Side-chain swaps in an antibody Fv against a cyanobacterial core-binding domain

The target is a core-binding (CB) domain-containing protein from Cyanophyceae: MATDAFRKEFETYLAQFENYLLTRLRLGTVRQHMAVIRMLIDYLCWDCQVAGFSQIKRGMVCSKFRRWHCGHTGDLESQVKTSVKKFFMYLIECHQIPIGQDVIKGLEIKLKSRGEAQN

The starting antibody Fv has the sequences: VH: QVQLVQSGAEVKKPGASVKLSCKASGFTFSDSVISWVRQAPGQGLEWMGEIDPAYDRINYAQKFQGRVTITADTSTSTAYMELSSLRSEDTAVYYCARLRSVEDYSLSFGNALYFDSWGQGTLVTVSS VL: DIQMTQSPSSLSASVGDKVTITCHASQGIMKLLAWYQQKPGKAPKPLIYAASKLQSGVPSRFSGGGSGADYTLTISSLQPEDFATYYCQQDIQLPFTFGQGTKVEIK

Co-folded model of the target and the binder:
Amino acid sequence: MATDAFRKEFETYLAQFENYLLTRLRLGTVRQHMAVIRMLIDYLCWDCQVAGFSQIKRGMVCSKFRRWHCGHTGDLESQVKTSVKKFFMYLIECHQIPIGQDVIKGLEIKLKSRGEAQN
Amino acid sequence: QVQLVQSGAEVKKPGASVKLSCKASGFTFSDSVISWVRQAPGQGLEWMGEIDPAYDRINYAQKFQGRVTITADTSTSTAYMELSSLRSEDTAVYYCARLRSVEDYSLSFGNALYFDSWGQGTLVTVSS
Amino acid sequence: DIQMTQSPSSLSASVGDKVTITCHASQGIMKLLAWYQQKPGKAPKPLIYAASKLQSGVPSRFSGGGSGADYTLTISSLQPEDFATYYCQQDIQLPFTFGQGTKVEIK
């Protein structure tokens, strides 16, 4: 109940984010990112009872959600971090949403020395 | 080597249409977004629209919405641009260009975009 | 639409000079900016992407920088083959937009 307004706001930004990603990324990659973020809002609202973007903490996203998502889907940790980081950076840069910098730092990927990158 | 080879110059009267072609080689055509960019004589560059052939996804600049049609034929690796209701101010060189995406996780959004390969250009002259 | 404004519109310089061209975006573009060189009668050629990354085969005398809304292209020692018009282009959003161009003339 307290999360209903937050969920609606989140979903509004998520729709705008999808449209933005489609101008930058191939459709299959966009779909993969969107699937992760749709599960994130469910987790934040239902399991963490988050009611605002400023209530999102590093541990909720970078530890608890990530482990929960990877355990349920088999997706790589780097895939999950990439998707969430792209969305949170979009919120910060394009909508001035107050996502904590410690949350962003927790989503950074350490690439292997051979230069492997995730899309 | 990556190449984009465009159709030859056109002379048209106001009110006519023109359809230009852009044949790609040296890369998998369905893996890249192809844009059309024009340049009026002595003027700068103007993006007109794009197509992603793998998904048949098309975006137009609002200025050209309703007059431009961009298509692709994956069997011939060819992109097309048709501009209708031509006016004298449509006199320009029309380029096709390949949009490259480069991953860079130091960037806020994780990638940068730019046009890494361009066709030779096609002059379209619209005069009475 | 994001307007891109280059300065100067044209310049004349001697071989060996340092040349700096600026590009101002009507909003912050997060280093999502490319530079192109165009010679008369030719298609544009990419020089720089992501504000500062040099395209393969581009001489090291070309460099780019900047952040937010303000960016620069620098030619550290101008050569005769650098006579051209230079364009910036933002890639943060559609429609992609270009600066009006800077014509560099060699004395």
């Amino acid at each position: 109940m307290a999360t209903d307004a937050f969920r609606k706001e989140f979903e509004t930004y998520l729709a705008q984010f999808e449209n933005y990603l489609l101008t930058r990324l191939r459709l299959g990659t966009v779909r993969q990112h969107m699937a992760v973020i749709r599960m994130l809002i469910d987790y934040l609202c239902w399991d963490c009872q988050v009611a605002g973007f400023s209530q999102i903490k590093r541990g909720m996203v970078c530890s608890k959600f990530r482990r929960w998502h990877c355990g349920h889907t088999g997706d790589l940790e780097s895939q999950v971090k990439t998707s969430v980081k792209k969305f949170f950076m979009y919120l910060i840069e394009c909508h001035q949403i107050p996502i904590g910098q410690d949350v962003i730092k927790g989503l950074e990927i350490k690439l292997k020395s051979r230069g492997e990158a995730q899309n | 080597q990556v190449q984009l080879v465009q159709s030859g110059a056109e002379v048209k009267k106001p009110g006519a249409s023109v359809k230009l072609s852009c044949k790609a080689s040296g890369f998998t055509f369905s893996d890249s977004v192809i844009s059309w960019v024009r340049q009026a004589p002595g003027q700068g560059l103007e993006w007109m629209g794009e197509i992603d052939p793998a998904y048949d996804r098309i975006n137009y600049a609002q200025k050209f919405q309703g007059r431009v049609t961009i298509t692709a034929d994956t069997s011939t690796s060819t992109a097309y641009m048709e501009l209708s209701s031509l006016r004298s101010e449509d006199t320009a060189v029309y380029y096709c260009a390949r949009l490259r995406s480069v991953e860079d996780y130091s960037l806020s959004f994780g990638n940068a975009l730019y046009f890494d390969s361009w066709g030779q250009g096609t002059l379209v002259t619209v005069s009475s | 639409d994001i307007q891109m404004t280059q300065s100067p519109s044209s310049l004349s310089a001697s071989v060996g000079d340092k040349v700096t061209i600026t590009c101002h975006a009507s909003q912050g573009i997060m280093k999502l900016l490319a530079w192109y060189q165009q010679k008369p009668g030719k298609a544009p050629k990419p020089l720089i992407y992501a504000a500062s990354k040099l395209q393969s085969g581009v001489p090291s005398r070309f460099s780019g920088g900047g952040s937010g809304a303000d960016y620069t292209l620098t030619i550290s020692s101008l050569q005769p083959e650098d006579f051209a018009t230079y364009y910036c282009q933002q890639d943060i959003q559609l429609p992609f937009t270009f600066g009006q161009g800077t014509k560099v003339e060699i004395k």

Binder residues carry the prefix HC or LC, for heavy or light chain, and are numbered sequentially along each chain; unprefixed residues belong to the target. The structures are models, and every effect on binding is a prediction drawn from them.

The site spans the helical stretch from N19 to R24, the loop residues L25 and R26, and a helical face bearing K86, Y90 and E93. Initially, CDR-H1 and CDR-H2 meet R26, HC F109 rests against Y20, Y90 and E93, and LC D91 forms a salt bridge with R24. Each mutant is compared with the template, the best design so far.

LC I92L/Q93M outperforms the starting design in silico. LC L92 keeps the backbone hydrogen bond to Y20, and LC M93 grazes that ring, where glutamine had no steady contact. The pose shifts, bringing HC F109 against R24 and costing HC S30 its hydrogen bond to R26. The gain may owe more to this repositioning than to either side chain's own contacts. This mutant becomes the template.

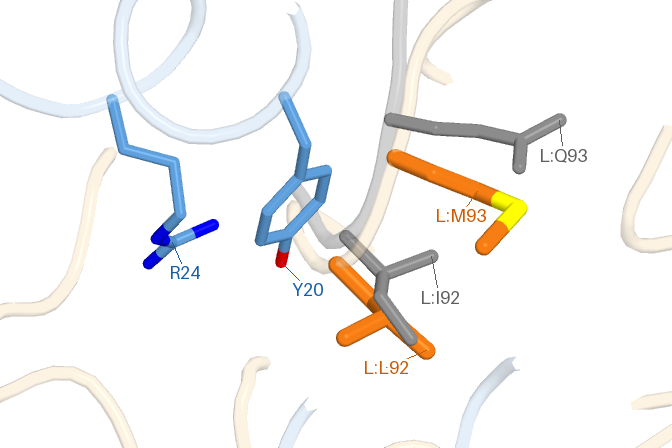
LC I92L/Q93M near Y20 and R24, with old side chains gray, new ones orange and target residues blue. These views use one predicted model apiece and draw its polar contacts as dashes; some don't hold up in repeat predictions, and the text doesn't count them.

LC L32R/L92V is predicted to diminish binding sharply. No reliable pose emerges, so the explanation is an inference. LC L32 lies at the edge of R24, where another arginine could be repelled, and valine shortens the side chain beside Y20. The template stands.

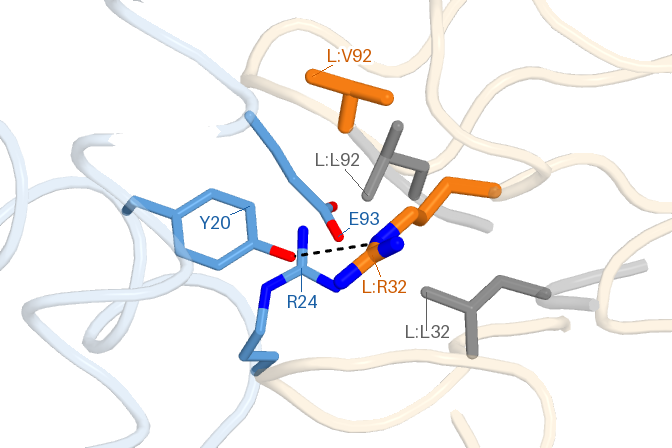
LC L32R/L92V with Y20, R24 and E93.

HC D52E/Y55S is computed to be strongly unfavorable, and the model cannot place it with confidence. In the template, HC D52 only brushes R26, while HC Y55 lies against R26 and L27. Serine cannot cover that surface, although the longer acid may share the blame. Neither swap is kept.

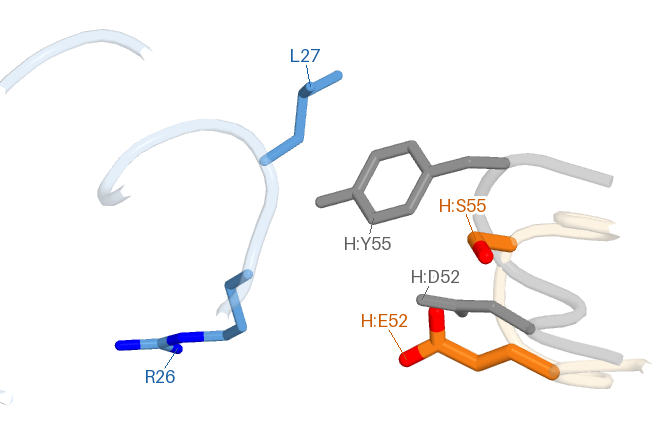
HC D52E/Y55S beside R26 and L27.

HC A54E/Y55K/S101Q with LC L94K is predicted to boost binding. HC E54 forms a salt bridge with R26, which alanine scarcely reached. HC K55 retains the packing on R26 but gives up L27, and HC Q101 stays as marginal to R24 as serine was. LC K94 still lies against T23 and adds backbone hydrogen bonds with N19 and T23. In the shifted pose, LC G28 bonds backbone to backbone with C94 and HC F109 exchanges Y90 for L25. The new charge pair is a plausible contributor, but no swap is isolated. All four enter the template.

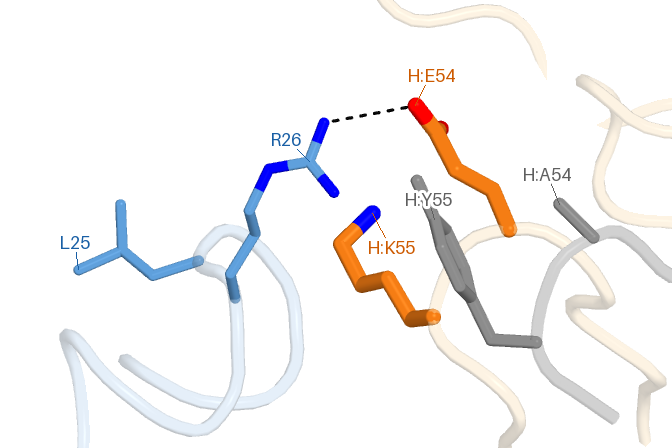
HC A54E/Y55K near L25 and R26, with the old binder laid onto the new pose.

HC V33A/S108P outperforms that template in silico and replaces it. Neither residue at HC 33 makes steady target contact. At HC 108, serine's hydrogen bond to E93 gives way to a backbone hydrogen bond with K86. HC F109 gains packing on K86, HC L113 settles against T23, and HC N111 recovers a backbone bond to R24 lost in the previous step. Proline restricts the backbone and may steady CDR-H3, though an indirect effect of the alanine remains possible.

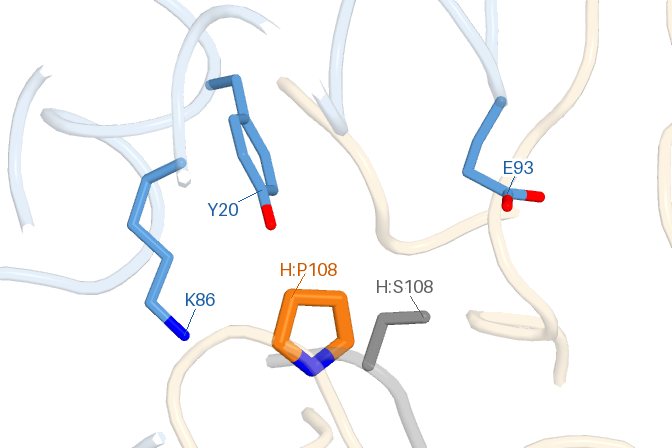
HC S108P with Y20, K86 and E93.

HC L113W with LC L92H underperforms severely in silico, yielding no dependable pose. Both leucines occupy the center of the interface, HC L113 against T23 and R24, and LC L92 against Y20 and C94. Tryptophan may be too bulky and histidine too polar for these places, and both are discarded.

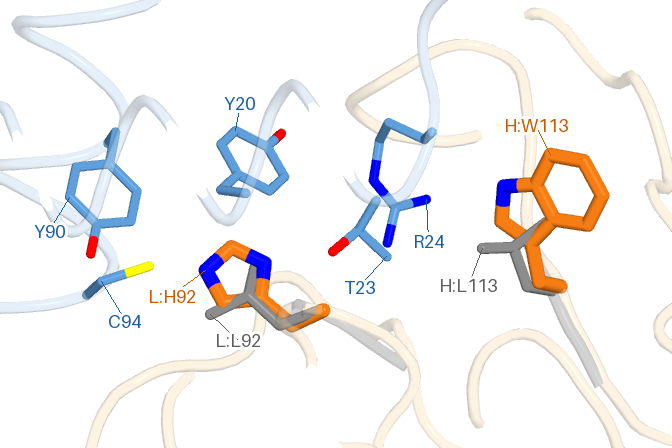
HC L113W and LC L92H laid onto the template's pose, with Y20, T23, R24, Y90 and C94.

For HC P108S/L113R with LC M30F/L32F, the computed effect is strongly unfavorable, and the pose is unresolved. The swaps remove the proline, put a positive charge beside R24, and replace the flexible LC M30, which fits against Y20, E93 and C94, with a rigid ring. Another ring enters at LC 32, near Y20 and R24. Any of these could be responsible, and none is retained.

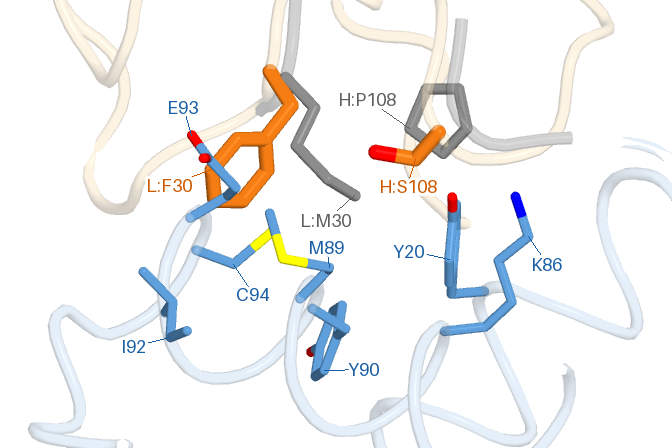
LC M30F and HC P108S laid onto the template's pose, among Y20, K86, Y90, E93 and C94.

Predicted binding falls steeply with HC F109Y and LC L32Y. HC F109 nestles among Y20, L21, R24, L25 and K86; tyrosine loses L21 and L25 and meets Y90 instead, suggesting that its hydroxyl suits this largely nonpolar pocket poorly. LC Y32 packs more fully on R24 than leucine did, but the pose shifts and the bond between LC G28 and C94 disappears. The template is unchanged.

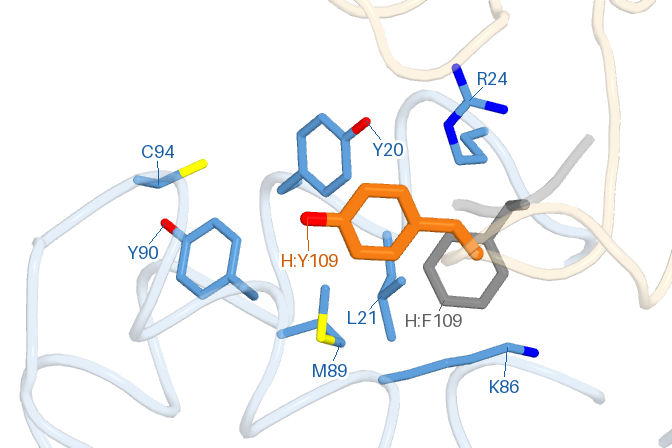
HC F109Y amid Y20, L21, R24, K86 and Y90.

LC M30V/D91Q underperforms in silico and is set aside. The shorter valine keeps E93 but no longer packs on Y20 or C94. Glutamine preserves the backbone hydrogen bond to R24 but, being neutral, cannot form the salt bridge. Lost reach and lost charge are both credible causes.

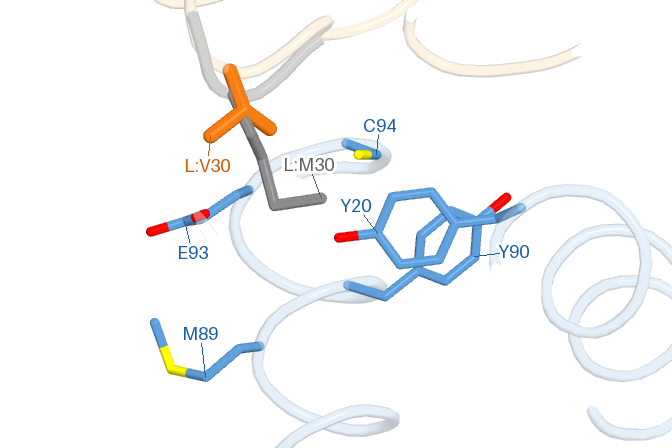
LC M30V with Y20, Y90, E93 and C94.

HC P108W with LC G28Y is computed to be unfavorable. Both rings find new surface, tryptophan on M89 and E93, and tyrosine on C94 and Q96. However, the backbone bonds these positions made with K86 and C94 vanish, and HC F109 loses its packing on Y20, L21 and R24. Contact at the rim appears to come at the expense of the center, and the template stays.

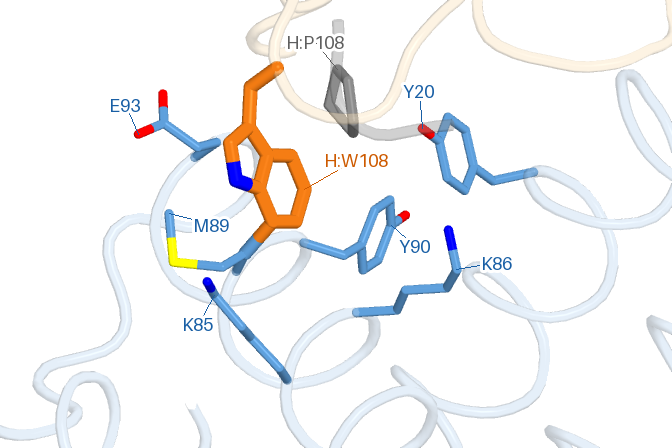
HC P108W near K86, M89 and E93.

LC L32E/M93Y is predicted to weaken binding greatly, with no trustworthy pose. An acid near R24 might seem complementary, but it would also add charge close to LC D91, which already pairs with that arginine. LC M93 by now lies against N19, Y20 and Y90, where a stiffer tyrosine may not fit. Neither swap carries forward.

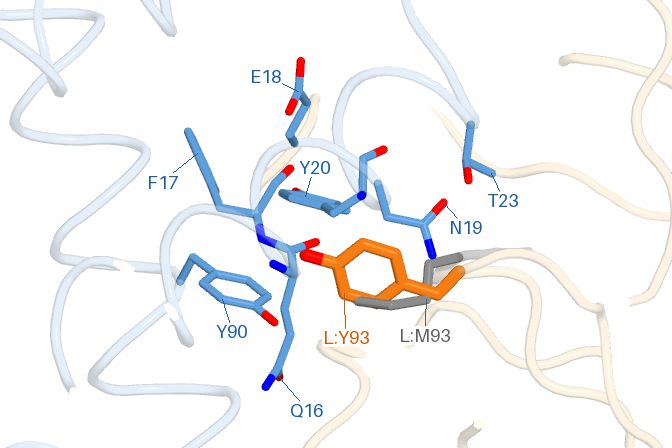
LC M93Y laid onto the template's pose, near N19, Y20 and Y90.

HC K55R with LC G28W falls far below the template in silico and is dropped. Arginine improves on lysine's glancing contacts, packing on R26 and bonding to the R24 backbone, while tryptophan covers E93, C94 and Q96. Yet the backbone bond to C94 is lost, and HC F109 slips off L21 and R24. The resemblance to the mutant carrying LC G28Y suggests that bulk at LC 28 disturbs the central fit.

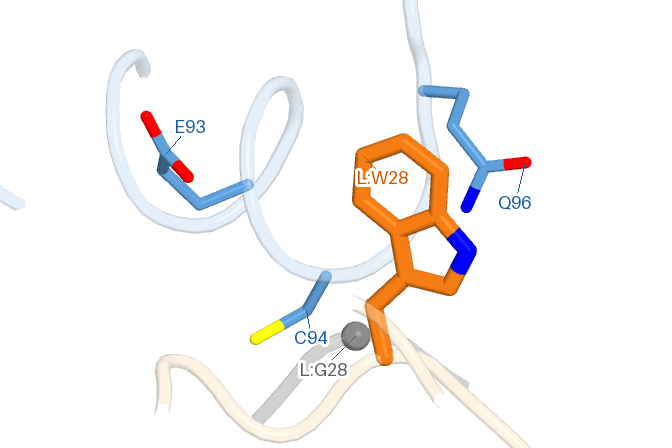
LC G28W beside E93, C94 and Q96.

HC F109L/N111V is computed to be roughly neutral. Leucine reaches the same residues as phenylalanine, so the pocket does not seem to require an aromatic ring. Valine replaces asparagine's side-chain hydrogen bond to R24 with packing and keeps the backbone bond. The bond between HC P108 and K86 is lost at no evident net cost. Without a gain, the template remains.

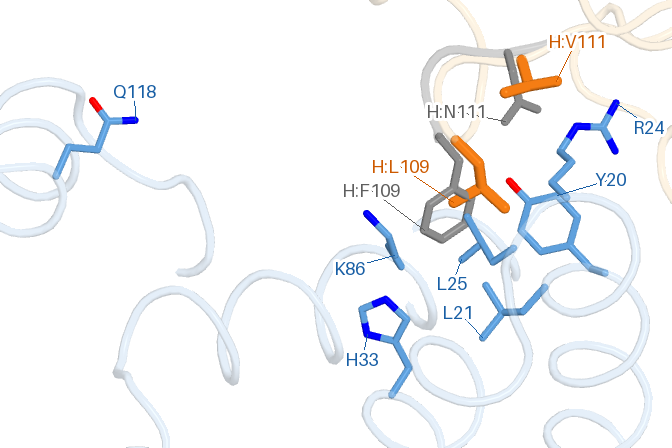
HC F109L/N111V with Y20, L21, R24, L25 and K86.

A large drop in binding is predicted for HC F109T with LC K94R. LC R94 reproduces lysine's contacts with N19 and T23, whereas the small, polar threonine keeps only Y20 and R24, abandoning L21, L25 and K86. HC L113 also leaves T23. An underfilled pocket is the likelier cause, and the mutant is not adopted.

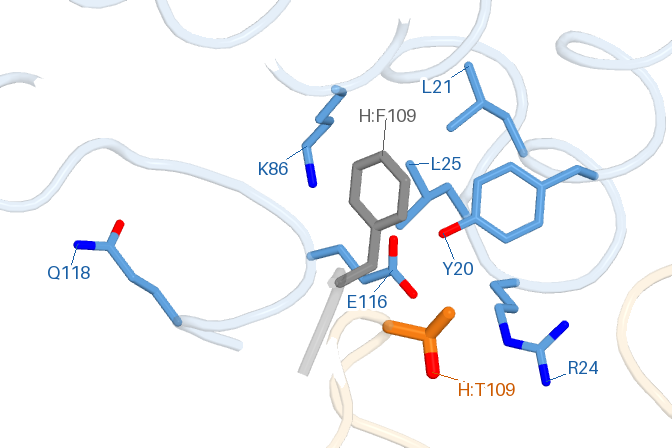
HC F109T with Y20, L21, R24, L25 and K86.

The best design overall combines HC V33A/A54E/Y55K/S101Q/S108P with LC I92L/Q93M/L94K. It far outperforms the start in silico, and its interface is modeled with confidence. Its sequences are: VH: QVQLVQSGAEVKKPGASVKLSCKASGFTFSDSAISWVRQAPGQGLEWMGEIDPEKDRINYAQKFQGRVTITADTSTSTAYMELSSLRSEDTAVYYCARLRQVEDYSLPFGNALYFDSWGQGTLVTVSS VL: DIQMTQSPSSLSASVGDKVTITCHASQGIMKLLAWYQQKPGKAPKPLIYAASKLQSGVPSRFSGGGSGADYTLTISSLQPEDFATYYCQQDLMKPFTFGQGTKVEIK

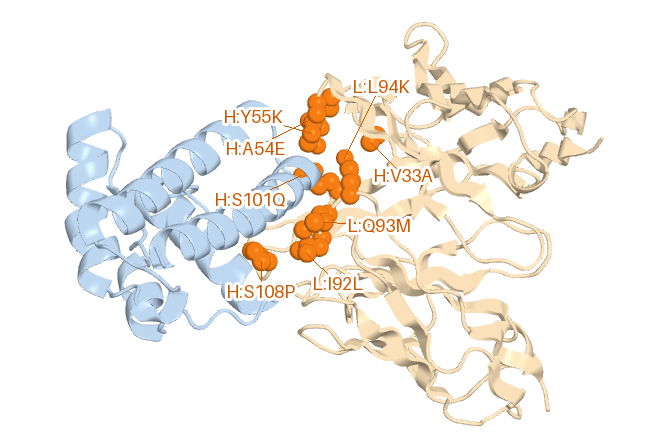
The final complex, with the target pale blue, the binder pale orange and side chains that differ from the start as orange spheres.

For this target, the predictions favor acids facing its arginines, LC D91 at R24 and HC E54 at R26, together with close nonpolar packing around Y20. HC 109 suits phenylalanine or leucine, LC 30 and LC 93 flexible methionines, and LC 92 and HC 113 leucines. Backbone hydrogen bonds complete the interface, involving LC G28 with C94, LC K94 with N19 and T23, HC R57 with L22 and L25, and HC P108 with K86. The predictions disfavor hydroxyl-bearing side chains at HC 109, large rings at LC 28, charged or aromatic replacements for LC L32 and HC L113, and rim contacts that unseat HC F109. Because the swaps come in groups, these preferences are inferences from combinations.